# Designing a Minibinder Against a Bacterial C_GCAxxG_C_C Family Protein

Target, the C_GCAxxG_C_C family protein: MSRVSQAVELFQQDCACSQAILATYGETLGLDRNRALRLATGFAGGMRMGETCGAVTGALMVLGLRHGGDHSGTRRGRDAVYAAVQQFTSRFQQRNGSVICKDLLGCDISTPEGMQTARQQNLFKTKCTRMVQDAAEILEDMAPGLPPRHD

Starting binder, a 71-residue minibinder: HLSPAARYLIRLARRARRAEARGDGRRFERLRREARRVAREDSATISQAEVERIAREWGEDDYDLYFFFFI

Folding the sequences together gives this model.
């Protein structure tokens, strides 16, 4: 099973979108599943405010683990992560038009009315699942196993 | 009058509550995962009144039920 499929399955069955991404991709980067779930919990539902999509914030945490290395507290480590984040968010926005949960869903799930709309229109099953899939695919496309062009 | 999905989610809540009271966390999590699967699959067929009834059985308010089941 591909890691993209694993992340989608976790989201469908067990996890919030942020948890699904961080747990799937963080494991091979030295982050055990339990800690990944605990770290990612607060980012669900756009931080419960309908803000930045949990699939995006989960991916950003993966990029920190992937590119921060042993130099995570240094300028070099920070610059590497910042560049990866900009690349990821640019690609995600190009696919989806936004990184913000309420924009992506067309309703504000931080309100009871928006949450009811999302449930009744099946947006968690459809749109949020696609957001998890898109985030995972972008992480795969950016993975170190792909030959760098010239950067 | 409850939809079949709502009846099942209430039954799962009662079983999950018993598992939690006995400290059976693995059974509780298994029941939670099954509830999530049913809620997401049948989401559009569960009325708002039924959501409120289900929330009371799971010990959540309506909003937190959405996070528990759907997010």
């Amino acid at each position: 099973m591909s890691r993209v499929s694993q992340a989608v399955e976790l989201f469908q069955q067990d996890c919030a979108c942020s948890q699904a991404i961080l747990a799937t991709y963080g494991e091979t980067l030295g982050l055990d599943r339990n800690r990944a779930l605990r770290l990612a919990t607060g980012f669900a539902g756009g931080m419960r405010m309908g803000e930045t999509c949990g699939a995006v914030t989960g991916a950003l945490m993966v990029l920190g683990l992937r590119h921060g290395g042993d130099h995570s507290g240094t300028r070099r480590g920070r610059d590497a992560v910042y560049a990866a984040v900009q690349q990821f968010t640019s690609r995600f926005q190009q696919r989806n038009g936004s990184v913000i949960c309420k924009d992506l869903l067309g309703c504000d799930i931080s309100t009871p009315e928006g949450m009811q709309t999302a449930r009744q229109q099946n947006l968690f099953k459809t749109k949020c699942t696609r957001m998890v899939q898109d985030a995972a695919e972008i992480l795969e496309d950016m993975a170190p196993g792909l030959p760098p062009r010239h950067d | 009058h409850l939809s079949p999905a709502a009846r099942y989610l209430i039954r799962l809540a009662r079983r999950a509550r018993r598992a939690e009271a006995r400290g059976d966390g693995r059974r509780f999590e298994r029941l939670r995962r099954e509830a999530r699967r049913v809620a997401r699959e049948d989401s559009a067929t569960i009325s708002q009144a039924e959501v409120e009834r289900i929330a009371r059985e799971w010990g959540e308010d309506d909003y937190d039920l959405y996070f528990f089941f759907f997010i």

The structures and the changes in binding described here are all a computational model's predictions, not laboratory observations.

## F70E

The first design changed one residue near the end of the binder's helix 4. F70E replaced a large, greasy aromatic ring with a shorter side chain carrying a negative charge. What F70 touched was unknown, because the model could not place the starting binder on the target with any certainty.

In the F70E variant, the binder's predicted hold on the target was weaker, so the starting binder remained the best design so far. E70 had no dependable position either, so contacts cannot explain the result. The loss may mean that this end of the helix favors a greasy ring over a charge.

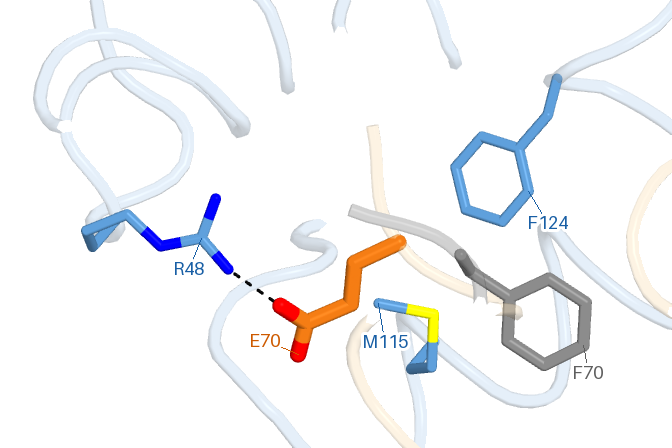
Close-up of F70E, with the old side chain in gray, the new one in orange and target residues R48, M115 and F124 in blue. The close-ups each come from a single predicted structure, whose polar contacts are dashed; the text counts only contacts that most of the models share.

## R40T/F67Y/F70Y/I71L

Next came four substitutions in the starting binder. In helix 2, R40T exchanged a long, positive side chain for a short, polar one. In helix 4, F67Y and F70Y each added a hydroxyl to an aromatic ring. In the loop at the chain's end, I71L kept the same number of carbons but moved the branch farther from the backbone. None of the four original residues had a reliable contact to compare.

With R40T/F67Y/F70Y/I71L, the computed affinity of the binder for the target fell, and the starting binder was kept. The new side chains could not be placed reliably, and with four changes made at once, none can be singled out.

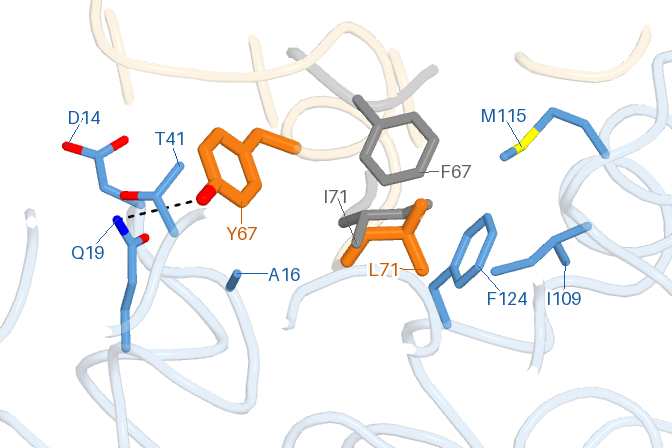
Close-up of I71L and F67Y, with target residues D14, A16, Q19, T41, I109, M115 and F124.

## R40K/S43T

This design made two conservative changes in helix 2 of the starting binder. R40K kept the positive charge but lost arginine's flat, many-handed hydrogen-bonding group. S43T kept the hydroxyl and added a methyl. The contacts of R40 and S43 were still unresolved.

When introduced into this binder, R40K/S43T was predicted to impair binding to the target. The starting binder stayed in front. K40 and T43 had no trustworthy placement, so the structure offers no explanation.

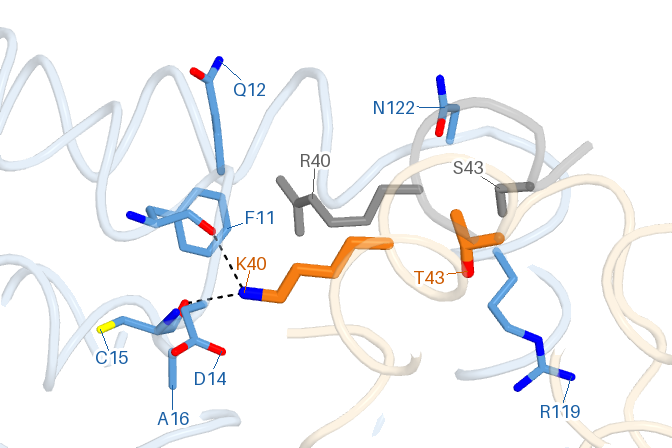
Close-up of R40K and S43T, with target residues F11, Q12, D14, C15, A16, R119 and N122.

## R33N/I46D

Here R33N removed a positive charge from helix 2 and shortened the side chain. I46D put a negative charge in place of a greasy residue in the loop that follows. Neither R33 nor I46 had a known partner on the target.

Carrying R33N/I46D, the binder was predicted to bind worse than the best design so far, which was still the starting one. The new residues could not be located with confidence. Both changes shifted the binder's charge toward negative, but whether that mattered cannot be told from the model.

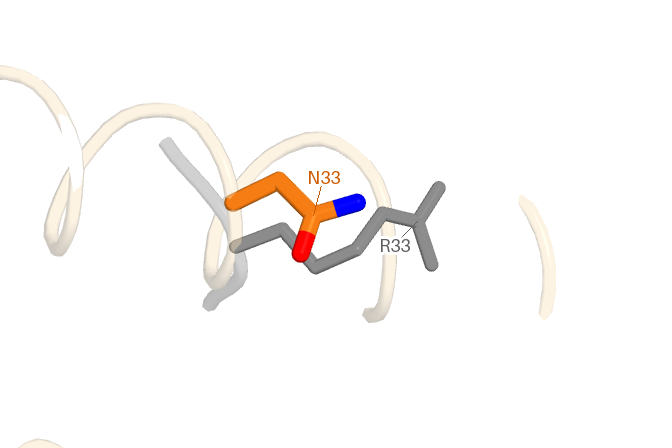
Close-up of R33N, with no target residue close enough to be drawn.

## R36K/E41Q/Q48K/Y66L

Four positions changed together in the starting binder. In helix 2, R36K preserved a positive charge and E41Q neutralized a negative one. In helix 3, Q48K introduced a positive charge. In helix 4, Y66L traded an aromatic ring and its hydroxyl for a smaller, greasy side chain. The old residues' contacts were again unclear.

The model's verdict on the R36K/E41Q/Q48K/Y66L variant was detrimental, and the starting binder was carried on. No reliable interface appeared, so the loss cannot be traced to any one of the four.

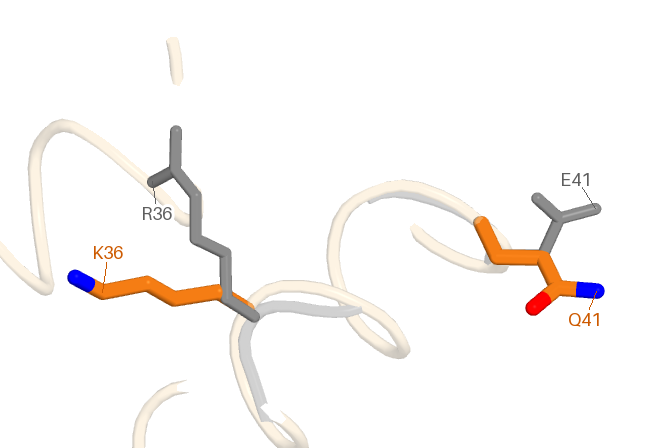
Close-up of R36K and E41Q, with no target residue close enough to be drawn.

## R32K/Y63F

R32K, in helix 2, swapped one positive side chain for another. Y63F, in helix 4, removed only a hydroxyl, leaving a ring that can still pack but can no longer hydrogen-bond through its side chain. The starting binder gave no firm contacts for either residue.

In the R32K/Y63F variant, the binder's predicted hold on the target was weaker, and the starting binder was retained. The contacts stayed unresolved. Losing the tyrosine hydroxyl could have contributed, but the paired lysine change prevents a clear reading.

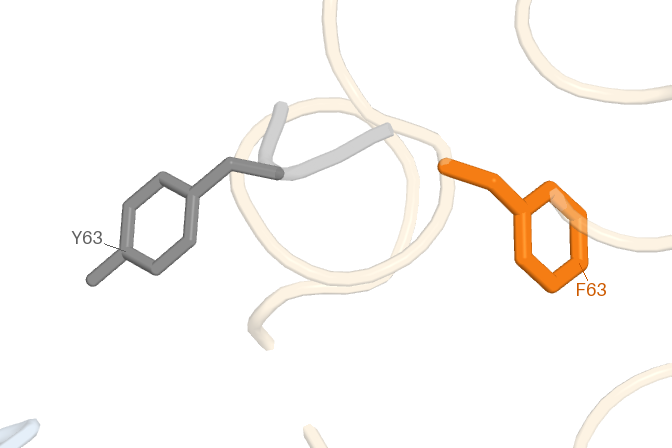
Close-up of Y63F, with no target residue close enough to be drawn.

## R33H/R40Y/Y63M/F67D

This design altered both helix 2 and helix 4 of the starting binder. R33H and R40Y replaced arginines with ringed side chains, Y63M replaced an aromatic ring with a flexible, greasy chain, and F67D replaced another ring with a short, negative group. All four positions lacked dependable contacts beforehand.

With R33H/R40Y/Y63M/F67D, the computed affinity of the binder for the target fell. The starting binder remained the reference. The model could not settle the new side chains on the target, and the four effects cannot be separated.

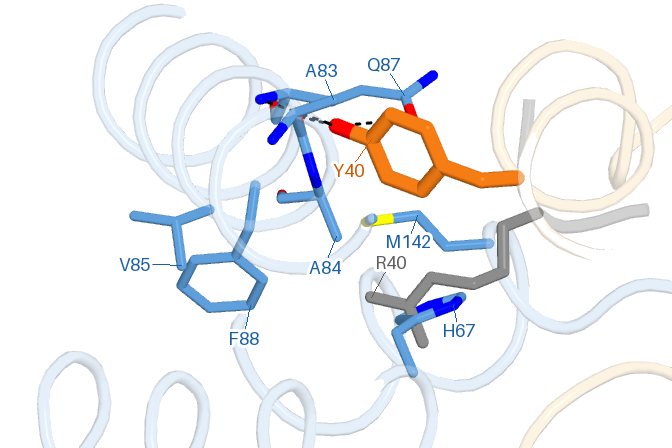
Close-up of R40Y, with target residues H67, A83, A84, V85, Q87, F88 and M142.

## R40I/Q48E/D64E/F67W

Four more substitutions were made in the starting binder. R40I put a greasy side chain in helix 2 in place of a charged one. Q48E gave helix 3 a negative charge. In helix 4, D64E lengthened an acid and F67W enlarged an aromatic ring. There was still no reliable record of what the old residues touched.

When introduced into this binder, R40I/Q48E/D64E/F67W was predicted to improve binding to the target, and this became the best design so far. The interface now had a confident placement. I40 packed against the target's F124 and K125, while W67 lay against G45, R48, I109 and M115. E48 contacted Q116 and formed a salt bridge with R119, and E64 formed one with R48. Placing acids opposite the target's arginines probably helped, though the four changes share the credit.

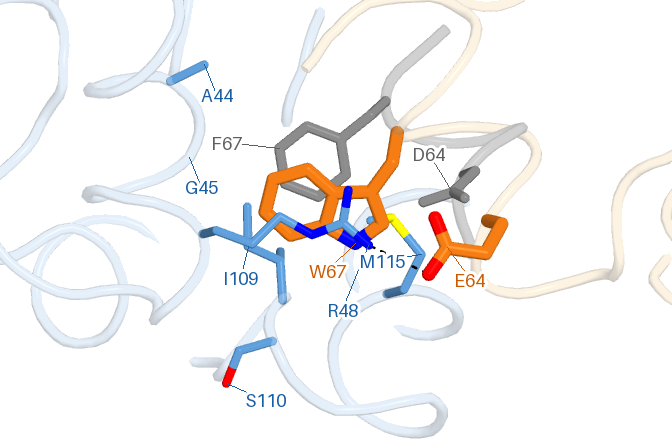
Close-up of F67W and D64E, with target residues A44, G45, R48, I109, S110 and M115.

## Y63R/E64Q

With a placed interface, the old contacts could be read. In helix 4, Y63 packed on the target's S110, T111, P112 and M115, and its side chain hydrogen-bonded to the backbone of S110. Next to it, E64 held R48 through a salt bridge. Y63R replaced the ring with a long, positive chain, and E64Q removed the acid's charge.

Carrying Y63R/E64Q, the binder was predicted to bind far worse than the best design so far, which was left unchanged. The confident placement disappeared, so R63 and Q64 have no contacts to report. Losing the negative charge opposite R48 is one plausible cause, but the two changes were not tested apart.

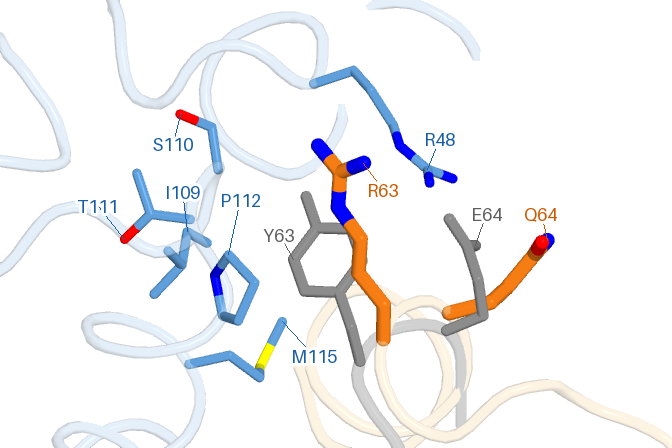
Close-up of Y63R and E64Q, with target residues R48, I109, S110, T111, P112 and M115.

## R33Y/E41T/A44R/F70I

Three of these substitutions were in helix 2. R33 had packed on the target's D14 and formed a salt bridge with it, E41 had done the same with K125, and A44 had rested against N122. The fourth position, F70 in helix 4, had packed on F124. R33Y and E41T removed charges, A44R added a bulky, positive side chain, and F70I replaced an aromatic ring with a smaller, greasy group.

The model's verdict on the R33Y/E41T/A44R/F70I variant was strongly detrimental, and the earlier best design was kept. Its interface could no longer be placed. The loss of two charge pairs may be part of the reason, but no single substitution can be blamed.

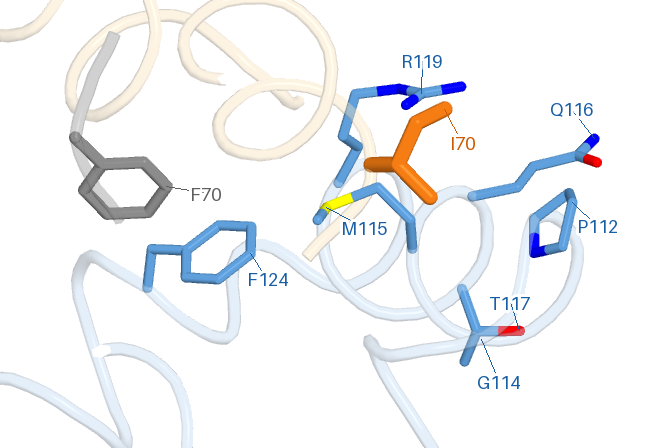
Close-up of F70I, with target residues P112, G114, M115, Q116, T117, R119 and F124.

## E48Q/W67Q

Both changes introduced glutamine. In helix 3, E48 had contacted the target's Q116 and paired with R119, and E48Q kept the length but removed the charge. In helix 4, W67 had covered G45, R48, I109 and M115, and W67Q replaced its broad ring with a slimmer, polar chain.

In the E48Q/W67Q variant, the binder's predicted hold on the target was far weaker, so the best design so far did not change. Neither glutamine had a dependable position. The result fits a need for charge at 48, for aromatic surface at 67, or for both.

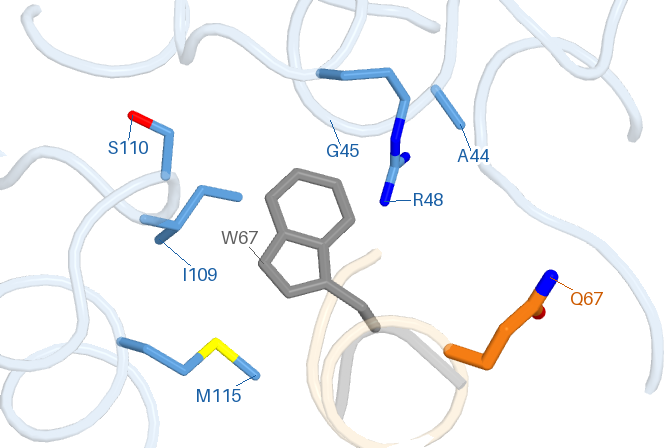
Close-up of W67Q, with target residues A44, G45, R48, I109, S110 and M115.

## Y66E

This was a single change in helix 4. Y66 had packed on the target's M115, R119 and F124. Y66E gave up the aromatic ring for a flexible side chain with a negative charge.

With Y66E, the computed affinity of the binder for the target rose, and the variant became the best design so far. E66 kept its contact with M115, lost the one with F124 and formed a salt bridge with R119. Elsewhere, R32's side chain gained a hydrogen bond to the backbone of D14, I40 reached Q12, and the backbone of I46 hydrogen-bonded to R119, while W67 lost its contact with I109. The likeliest reason for the gain is the new charge pairing with R119.

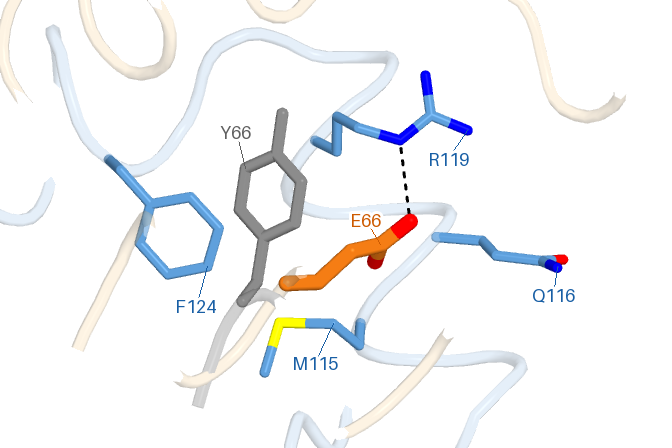
Close-up of Y66E, with target residues M115, Q116, R119 and F124.

## I71M

I71, in the binder's final loop, had packed on the target's A44, M115 and F124 and shared a backbone-to-backbone hydrogen bond with A16. I71M kept the position greasy but replaced a compact, branched side chain with a longer, more flexible one.

When introduced into this binder, I71M was predicted to impair binding to the target, and the Y66E design stayed in the lead. M71 packed on I109 and F124, but the contacts with A44 and M115 and the hydrogen bond with A16 were gone. R32 also lost its hydrogen bond to D14's backbone. The long methionine perhaps fits less neatly beside A44.

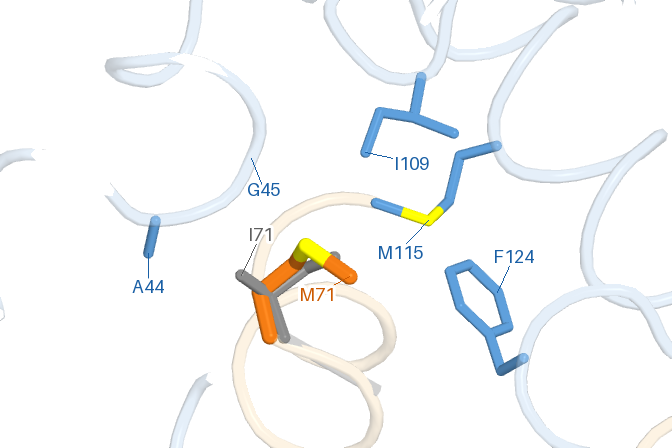
Close-up of I71M, with target residues A44, G45, I109, M115 and F124.

## Y63H/E66T

Two helix 4 residues changed here. Y63 had packed on the target's S110, T111, P112 and M115, with its side chain now hydrogen-bonded to the backbone of I109. E66 had contacted M115 and paired with R119. Y63H substituted a smaller, more polar ring, and E66T a short side chain with no charge.

Carrying Y63H/E66T, the binder was predicted to bind far worse than the best design so far, which was carried forward as it was. The model no longer found a reliable interface. Losing the charge opposite R119 could account for some of the damage, but the share due to histidine is unknown.

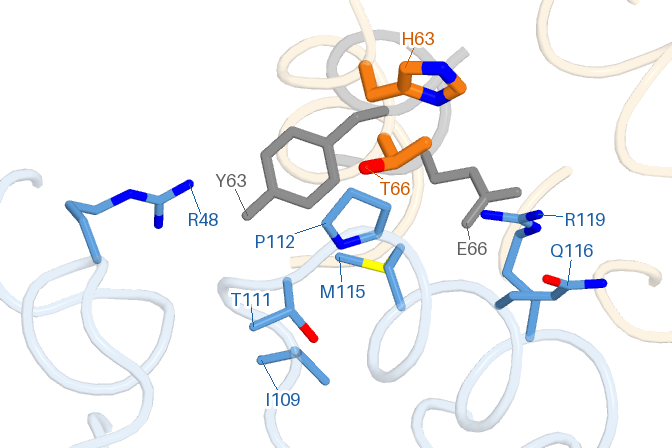
Close-up of Y63H and E66T, with target residues R48, I109, T111, P112, M115, Q116 and R119.

## R33T

R33, in helix 2, had packed on the target's Q13 and D14. R33T, made alone, replaced its long, positive side chain with a short, neutral one.

The model's verdict on the R33T variant was strongly detrimental, and R33 was kept. The binder lost its confident placement, leaving no contacts to assign to T33. Because nothing else changed, the predicted loss belongs to this substitution. It probably reflects the missing reach and positive charge beside D14.

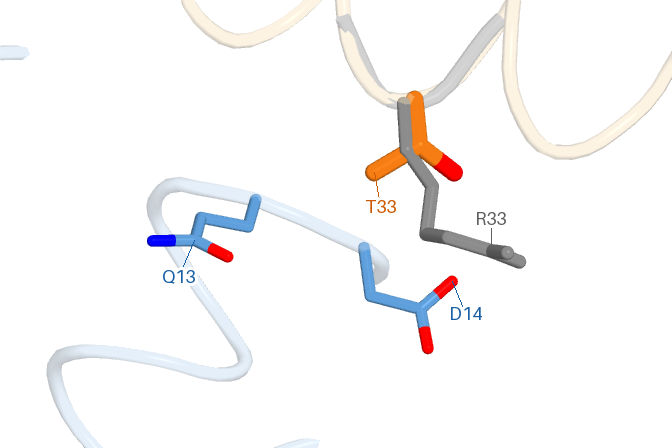
Close-up of R33T, with target residues Q13 and D14.

## E48D/I71V

Both substitutions kept the chemical character and trimmed the size. In helix 3, E48 had been packing on the target's Q116 and hydrogen-bonding to Q120, and E48D shortened the acid by one carbon. In the final loop, I71 had touched A44, M115 and F124 and shared its backbone hydrogen bond with A16. I71V removed one carbon there.

In the E48D/I71V variant, the binder's predicted hold on the target was far stronger, making it the best design so far. D48 formed a salt bridge with R119 and kept the hydrogen bond to Q120. V71 touched only A44, and E66 gained packing on R119. The shorter acid's pairing with R119 may have helped, but the fewer contacts at 71 do not explain the size of the gain, and the two changes were not separated.

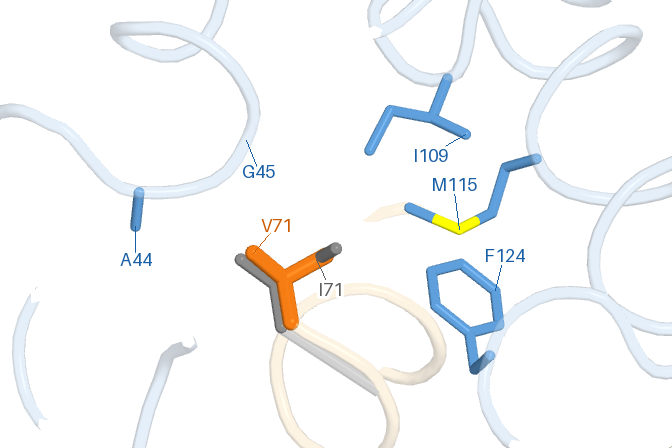
Close-up of I71V, with target residues A44, G45, I109, M115 and F124.

## T45E/V51I

T45, at the end of helix 2, had no lasting contact with the target, while V51, in helix 3, packed on R119. T45E added length and a negative charge, and V51I enlarged a greasy side chain by one carbon.

With T45E/V51I, the computed affinity of the binder for the target stayed about where it was, so the E48D/I71V design was kept. E45 still made no lasting contact, and I51 packed on R119 just as V51 had. With the contacts unchanged, a neutral result is unsurprising.

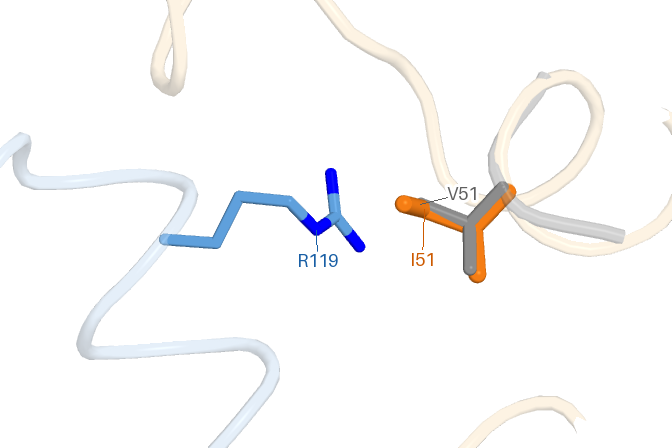
Close-up of V51I, with target residue R119.

## The best design overall

The strongest predicted binder was the E48D/I71V design, expected to bind far better than the starting one. It differs from the start by R40I, Q48D, D64E, Y66E, F67W and I71V.

Final binder: HLSPAARYLIRLARRARRAEARGDGRRFERLRREARRVAIEDSATISDAEVERIAREWGEDDYELEWFFFV

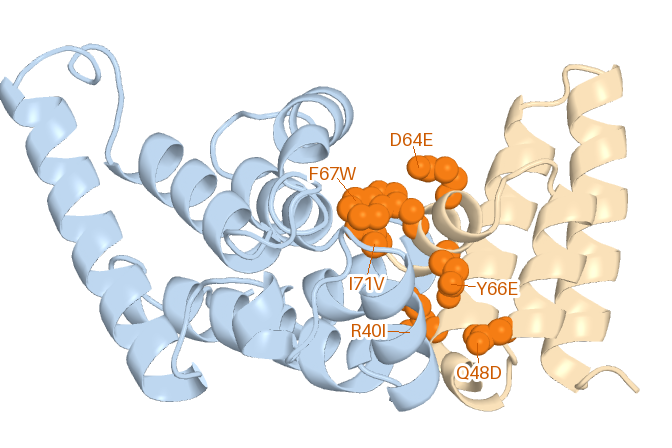
The whole final complex, with the target in pale blue, the binder in pale orange and the side chains that differ from the start shown as orange spheres.

## What this target wants from a binder

The predictions favor a binder that matches the target's charges around a greasy center. In helix 2, arginines at 32, 33 and 36 face the target's stretch from F11 to C15, where D14 offers a negative partner. R33 has the clearest support, since R33T alone was costly. Position 40 appears to suit a greasy side chain: isoleucine packs on Q12 and K125. E41 pairs with K125, and S43 hydrogen-bonds to N122 and to the backbone of R119.

The target's R119 and R48 call for acids. Y66E alone was predicted to help by pairing with R119. Aspartate at 48 also pairs with R119, and glutamate at 64 pairs with R48, though the evidence for these two comes from combined changes. Neutral replacements at 48, 64 and 66 all appeared in designs that fared much worse, each alongside another change.

Aromatic residues fill the rest of helix 4. Y63 packs around S110 to M115 and hydrogen-bonds to the backbone of I109, W67 covers G45, R48 and M115, and F70 rests on R119 and F124. Polar or charged replacements at these positions are best avoided, although only F70E was tested alone. At 71, a compact, branched residue such as valine looks preferable to methionine. Position 45 appears to have little influence, and at 51 valine and isoleucine seem interchangeable.